# Nanobody Mutations at the Surface of Cas2

The target is the bacterial CRISPR-associated endoribonuclease Cas2.

Target sequence: MPMTVVVTRDVADRYRGFLASVMPEVAPGVYVSPEVSRAVRERIWTVLSDWWATMPGGSVVMSWRDGTSAGGLGLAMLGTPPVELADLDGVLVVRRKASTPPVL

Starting nanobody, numbered sequentially along the chain: QVQLVESGGGLVQAGGSLRLSCAASGYTDSIFLVGWFRQAPGKEREGVAAMFTDLDEALYADSVKGRFTISRDKGKNTVYLQMDSLKPEDTATYYCAALLSRSRSGNSYQWGQGTQVTVSS

The two are predicted to dock like this:
Amino acid sequence: MPMTVVVTRDVADRYRGFLASVMPEVAPGVYVSPEVSRAVRERIWTVLSDWWATMPGGSVVMSWRDGTSAGGLGLAMLGTPPVELADLDGVLVVRRKASTPPVL
Amino acid sequence: QVQLVESGGGLVQAGGSLRLSCAASGYTDSIFLVGWFRQAPGKEREGVAAMFTDLDEALYADSVKGRFTISRDKGKNTVYLQMDSLKPEDTATYYCAALLSRSRSGNSYQWGQGTQVTVSS
């Protein structure tokens, strides 16, 4: 049974209100559910992404078990710097890329 | 704009059943998520059950799972909450709510005025 986790930080109140309506809030801004199907997870992310297009601010990270991704981790993010998942000698790690100016 | 009107609340003995209805009118094609919430006096409003309108999958709070069933009649723009094995702790004002168009700004939900459910021992 796959677990879905959403963590928010400094987002507009509508994000937290919506997430609380579809996932248990286990700590302020932290939402966890083993009952979210892939179809529901995708709808949740669609809502967050659509709002982000017009009301960005703060950050949102969603994670879930994904057997097709490195280390079995599905990951989606808004408002964080680009990150990559890397396999370092059998240990899955997260690497943060430095911000770069736009390429001309 | 969508208007939501709840009905079917009332007084019932513990162990009994009620069926709540929520009729939606207006721009009902814009409804993306519909559900039931409840608020007991002195407590925060909590989600009870919800459905995305393009899925047949329902979401339930742990406290009502196995006792409550949400359903929709697409042809009548009506959402139901069948409540079985009611307990005194289910006593609350029950609200129907709809999340409109995922492109809209400002609000998370449109709310009905609520219907009272009282479960006596």
């Amino acid at each position: 049974m796959p677990m879905t986790v959403v963590v928010t930080r400094d987002v507009a109140d509508r994000y937290r209100g919506f997430l609380a309506s579809v996932m248990p809030e286990v700590a302020p801004g932290v939402y966890v559910s083993p009952e979210v199907s892939r179809a529901v997870r995708e709808r949740i992310w669609t809502v967050l992404s659509d709002w982000w297009a017009t009301m960005p601010g703060g950050s949102v990270v969603m994670s879930w078990r994904d057997g097709t991704s490195a280390g079995g981790l599905g990951l989606a993010m808004l408002g964080t710097p680009p990150v990559e998942l890397a396999d370092l000698d059998g240990v899955l790690v997260v690497r943060r890329k430095a911000s770069t100016p736009p390429v001309l | 704009q969508v208007q939501l009107v709840e009905s079917g609340g009332g007084l019932v003995q513990a162990g009994g059943s009620l069926r709540l209805s929520c009729a939606a009118s207006g721009y009902t094609d814009s409804i993306f998520l519909v559900g039931w919430f409840r608020q007991a006096p002195g407590k925060e409003r909590e989600g009870v059950a919800a459905m995305f309108t393009d899925l047949d999958e329902a979401l339930y709070a742990d406290s009502v799972k196995g006792r409550f069933t949400i359903s929709r009649d697409k042809g009548k723009n009506t959402v139901y909450l069948q409540m079985d094995s009611l307990k005194p702790e289910d006593t609350a004002t029950y609200y129907c709510a709809a999340l409109l168009s995922r492109s809209r700004s400002g609000n998370s939900y449109q709310w009905g005025q609520g219907t009272q459910v009282t479960v006596s021992s």

All structures and binding effects described here are computed predictions rather than experimental measurements.

## CDR2 and CDR3

Problem: What is L55F/S105N likely to do to the starting design's binding?

Solution: Likely diminish it. Binder L55 in CDR2 rests against target A39, V40 and R43, while S105 in CDR3 has no stable partner. The variant cannot be placed reliably, so poor fit of the larger ring is only a possible cause.

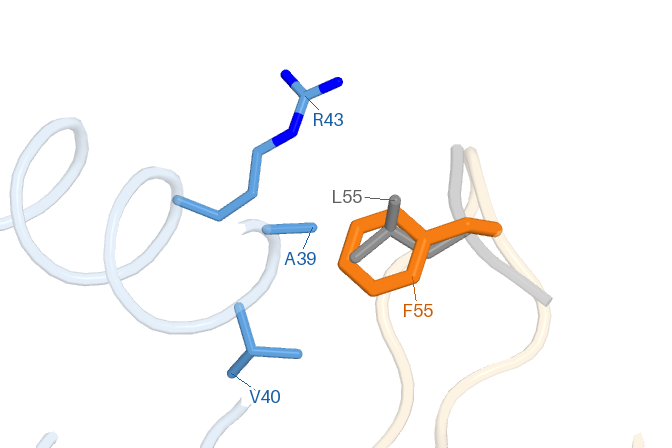
L55F is shown beside target A39, V40 and R43, with the old side chain gray, the new one orange and target residues blue. Each close-up shows one of several predicted models, with close polar atoms joined by dashes; the discussion ignores those that don't recur across predictions.

Problem: What is the net effect on predicted binding when the starting design acquires A50M?

Solution: A large predicted gain. Alanine at this CDR2 position makes no lasting contact, whereas methionine reaches target S21, probably filling empty space with its long, flexible side chain. A50M is carried forward.

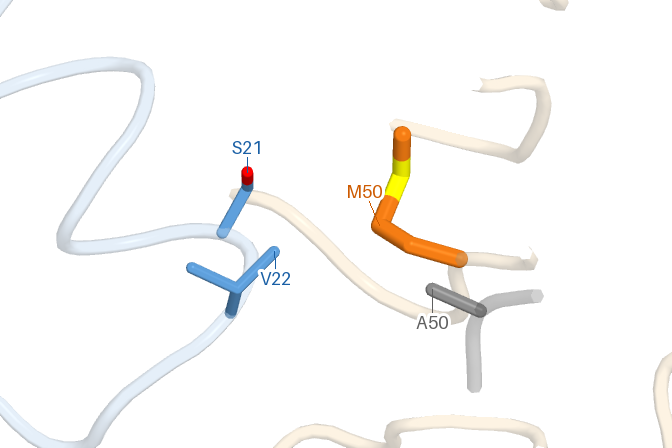
A50M is shown with target S21 and V22.

Problem: Is the S108Y variant predicted to lose or gain affinity relative to the best design so far?

Solution: Neither, to any clear degree. Serine and tyrosine at this CDR3 position both merely graze target R14 and W51, so the ring apparently adds little here. The mutation is not kept.

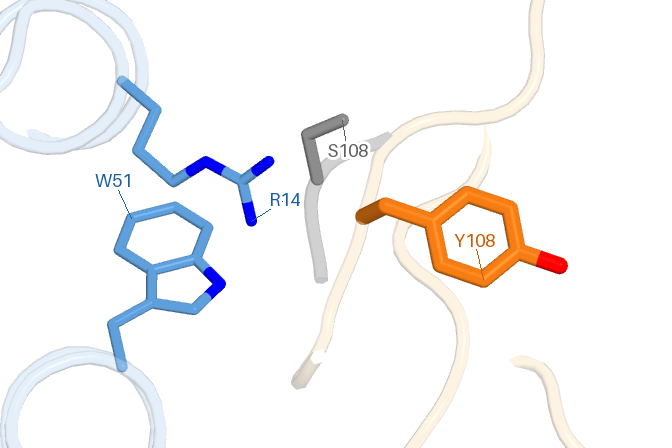
S108Y is shown with target R14 and W51.

## CDR1 and Its Neighboring Loops

Problem: Is predicted binding to Cas2 diminished in the L33M variant?

Solution: No, it is about the same. Binder L33 in CDR1 touches target F18, and methionine keeps that contact while also reaching V22. The two hydrophobic side chains seem interchangeable, and leucine stays.

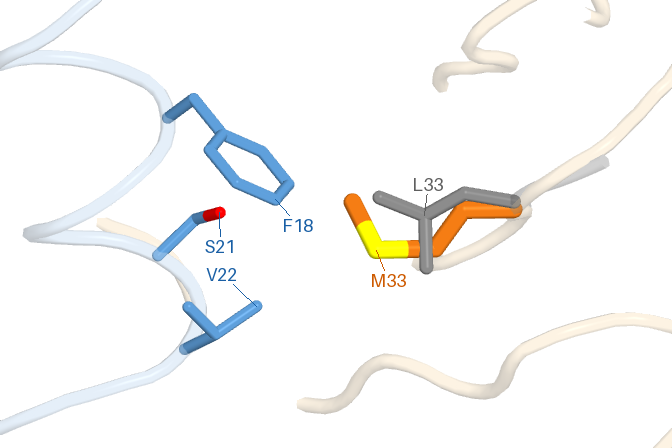
L33M is shown with target F18, S21 and V22.

Problem: How does the A58G variant compare with the best design so far?

Solution: It probably matches it. Neither alanine nor glycine at this CDR2 position engages Cas2, which may explain why removing the methyl group matters little. Alanine stays.

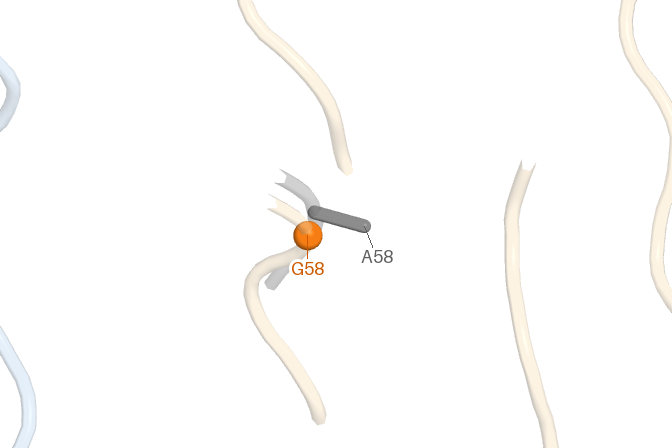
A58G is shown with no target residue near enough to draw.

Problem: Is the predicted effect of L33M/S108Y on affinity positive, negative or null?

Solution: Essentially null. Binder M33 again meets target F18 and V22, Y108 finds no stable partner, and binder D54 loses its packing against target R43. Two individually neutral mutations remain neutral together, and neither is kept.

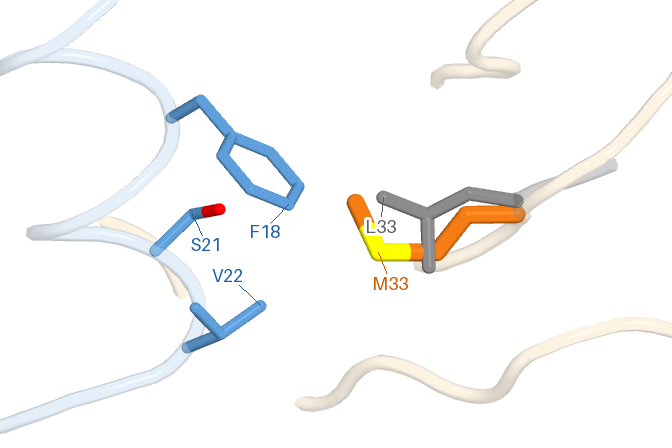
L33M from the double mutant is shown with target F18, S21 and V22.

## Charged and Polar Contacts

Problem: What is E57W/R102K likely to do to binding?

Solution: Likely diminish it greatly. Binder E57 in CDR2 hydrogen-bonds to target S37 and touches V40, while R102 in CDR3 forms a salt bridge with target D50. The variant has no dependable modelled placement. Since lysine retains the charge, replacing glutamate with a bulky ring seems the likelier cause, but neither mutation is tested alone.

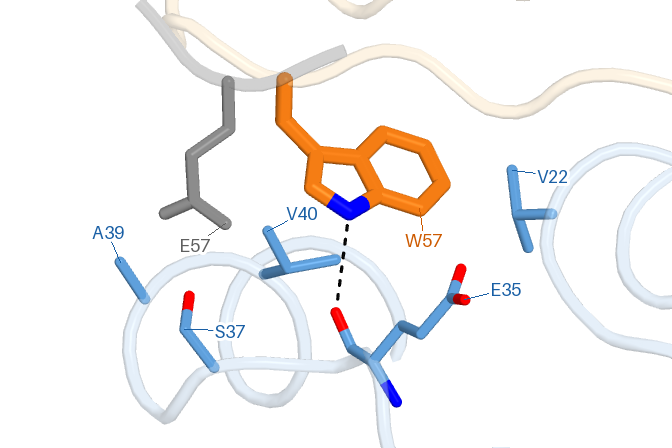
E57W is shown with target V22, E35, S37, A39 and V40.

Problem: What is the net effect on predicted binding when the best design so far acquires G106D/S108Y?

Solution: A predicted net gain. Both CDR3 positions start out only brushing target R14 and W51. Now binder D106 forms a salt bridge with R14, and Y108 lies against target R14, G17 and W51. Binder S105 also gains a backbone hydrogen bond to R14, and Y109 settles against target S21.

Because S108Y alone is neutral, the aspartate probably supplies the difference, perhaps by holding the loop where the tyrosine becomes useful. Both mutations are carried forward.

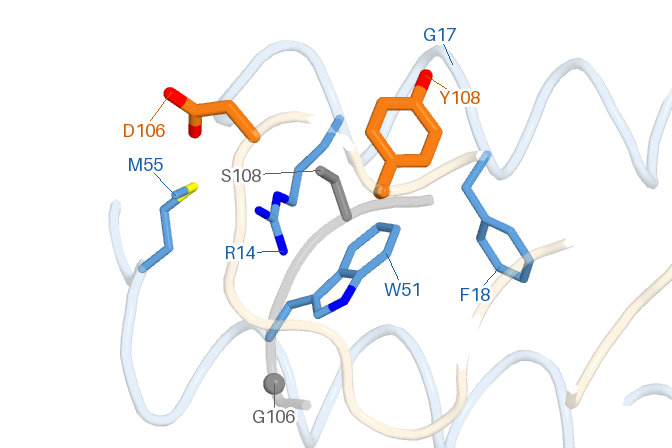
G106D/S108Y is shown with target R14, G17, F18, W51 and M55.

## Around Target S21

Problem: Does the Y109F variant lose or gain affinity relative to the best design so far?

Solution: It is predicted to lose affinity. Binder Y109 in CDR3 both touches and hydrogen-bonds to target S21. Phenylalanine lacks the hydroxyl and contacts target F18 instead, apparently a poor trade in this setting.

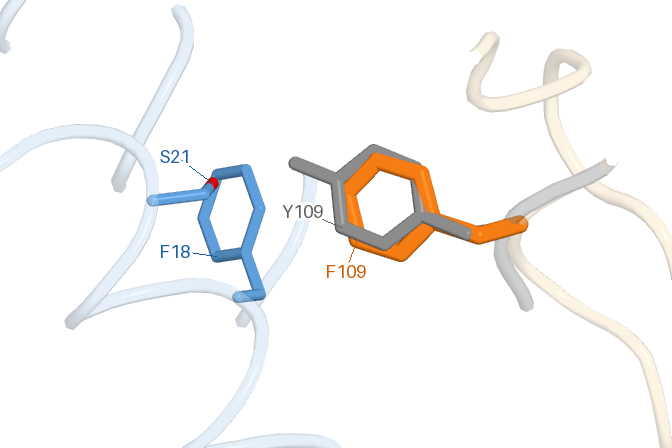
Y109F is shown with target F18 and S21.

Problem: Is predicted binding diminished in the D29F/M50A variant?

Solution: Yes, severely. CDR1 position 29 has no lasting contact either way, and position 50 only skims target S21, plus V22 as alanine. The losses lie in CDR3, where binder L99, R102 and S105 give up contacts with target F18, D50 and R14, respectively. Given the earlier benefit of A50M alone, its reversal is the likely cause, and methionine may support the interface indirectly.

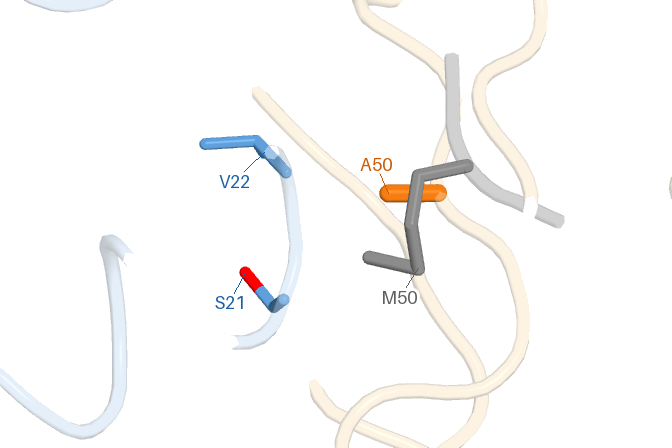
M50A is shown with target S21 and V22.

## Around Target R43

Problem: How does the D54R/Y109H variant compare with the best design so far?

Solution: It probably underperforms it by a wide margin. Binder D54 in CDR2 pairs with target R43, so arginine would put like charges together. Y109H also shortens the side chain that hydrogen-bonds to target S21. Either could hurt, but the variant's modelled position is too uncertain to tell.

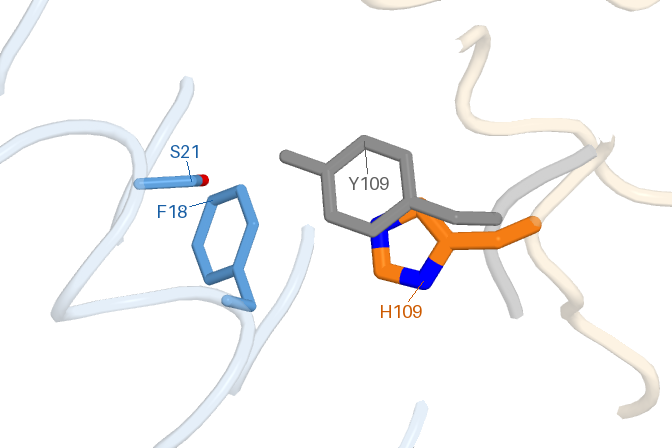
Y109H, overlaid on the earlier design's pose, is shown with target F18 and S21.

Problem: Is the predicted effect of L55W/S105Q on affinity positive, negative or null?

Solution: Strongly negative. Beforehand, binder L55 nestles among target A39, V40 and R43, and S105 makes a backbone hydrogen bond to target R14. Afterward, no trustworthy complex emerges. Crowding at position 55 would fit both this result and L55F/S105N, although both variants also alter position 105.

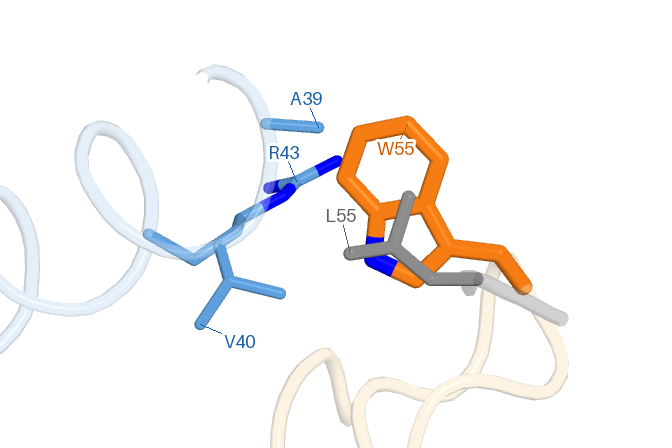
L55W is shown with target A39, V40 and R43.

## The Hydrophobic Face and Its Rim

Problem: What is L99F/R102S/Y109I likely to do to binding?

Solution: Likely enhance it. In CDR3, L99 contacts target F18, V47 and W51, whereas F99 contacts F18 and S21. Binder S102 and I109 disengage, giving up the salt bridge to target D50 and the hydrogen bond to S21. Meanwhile, binder F32 trades target R43 for F18, binder F52 also reaches F18, and binder L33 reaches target V22.

Aromatic packing around F18 plausibly outweighs the lost polar contacts, though no single mutation can be credited. All three are carried forward.

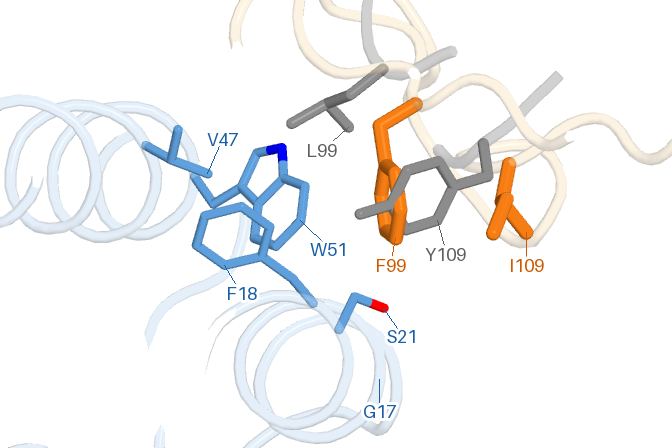
L99F/Y109I is shown with target G17, F18, S21, V47 and W51.

Problem: What is the net effect on predicted binding when the best design so far acquires L55Y/E57D/L59F?

Solution: A large predicted loss. In CDR2, Y55 keeps target V40 and R43 but loses A39, the shorter D57 keeps V40 but loses the hydrogen bond to target S37, and F59 retains target V22 and V40. Binder F52 parts from target V22 and I44, while binder S103 gains target T54. Together, the mutations probably disturb a closely fitted CDR2.

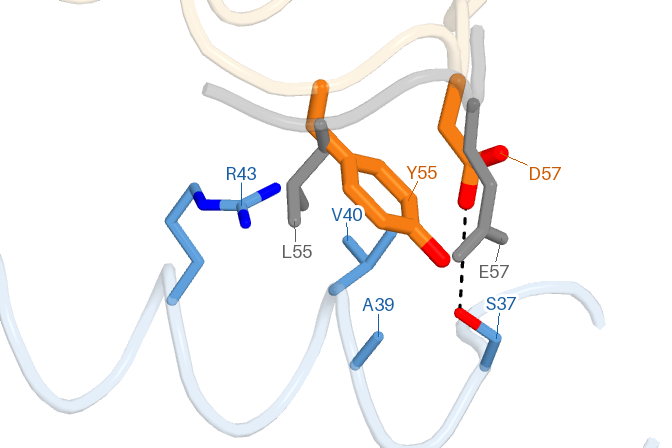
L55Y/E57D is shown with target S37, A39, V40 and R43.

Problem: Does the F32W/F99N variant lose or gain affinity relative to the best design so far?

Solution: It is expected to lose a great deal. In CDR1, W32 retains target F18 and V47 but not W51, and in CDR3, N99 loses the phenylalanine's hold on target F18 and S21. Packing also lapses between binder D54 and target R43, and between binder Y108 and target R14. A small polar residue probably suits this aromatic cluster poorly, though the larger tryptophan may contribute.

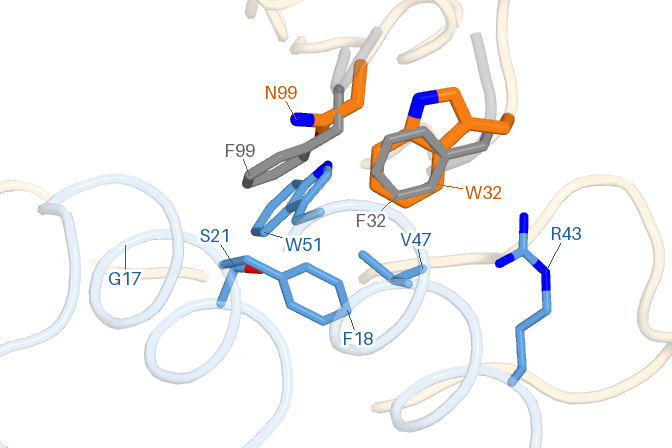
F32W/F99N is shown with target G17, F18, S21, R43, V47 and W51.

Problem: Is predicted binding diminished in the L33A/Y108N variant?

Solution: Yes, sharply. Binder A33 no longer reaches target F18 or V22, while N108 still touches target R14 and W51. Binder M50 replaces F52 against V22, and binder I109 meets target G17. Lost hydrophobic bulk at position 33 is a plausible cause, consistent with methionine being tolerated, but losing the tyrosine ring may also matter.

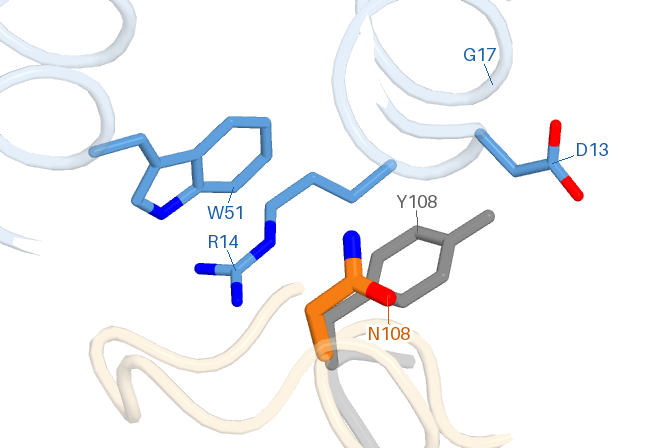
Y108N is shown with target D13, R14, G17 and W51.

## The Whole Interface

The best design overall is A50M/L99F/R102S/G106D/S108Y/Y109I. Its interface is modelled with confidence, and it is predicted to bind far better than the starting nanobody.

Final sequence: QVQLVESGGGLVQAGGSLRLSCAASGYTDSIFLVGWFRQAPGKEREGVAMMFTDLDEALYADSVKGRFTISRDKGKNTVYLQMDSLKPEDTATYYCAAFLSSSRSDNYIQWGQGTQVTVSS

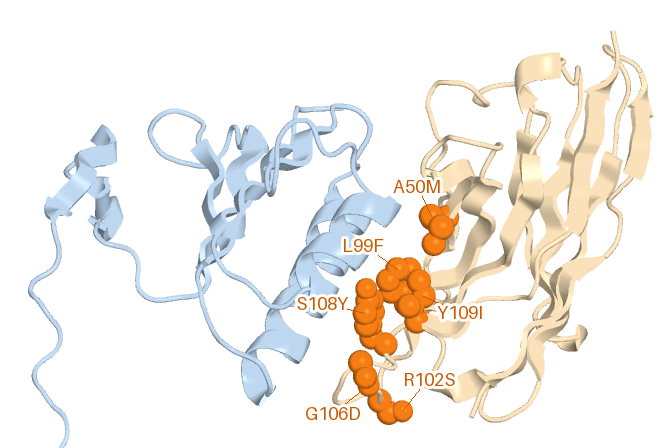
The final complex shows Cas2 in pale blue and the nanobody in pale orange, with mutated side chains as orange spheres.

The predictions favor a hydrophobic center, with binder F32, L33, F52 and F99 surrounding target F18 and framework F37 against target S21. Methionine serves about as well as leucine at binder position 33, and far better than alanine at 50, despite making no firm contact there in the final model.

Along target A39, V40 and R43, they favor retaining binder leucines at 55 and 59, with polar partners nearby: binder D54 for target R43, E57 for target S37, and framework K65 for target E35. Near target R14 and W51, they favor binder Y108 together with D106, although the final model holds R14 through Y108 and backbone hydrogen bonds from binder R104 and S105 rather than the aspartate's salt bridge.

They disfavor variants with aromatic rings at binder position 55, positive charge at 54, tryptophan or aspartate at 57, alanine at 33 or asparagine at 99, though each warning comes from combined mutations. Removing only the Y109 hydroxyl is also unfavorable, yet that hydrogen bond and the R102 salt bridge appear dispensable when packing around target F18 grows.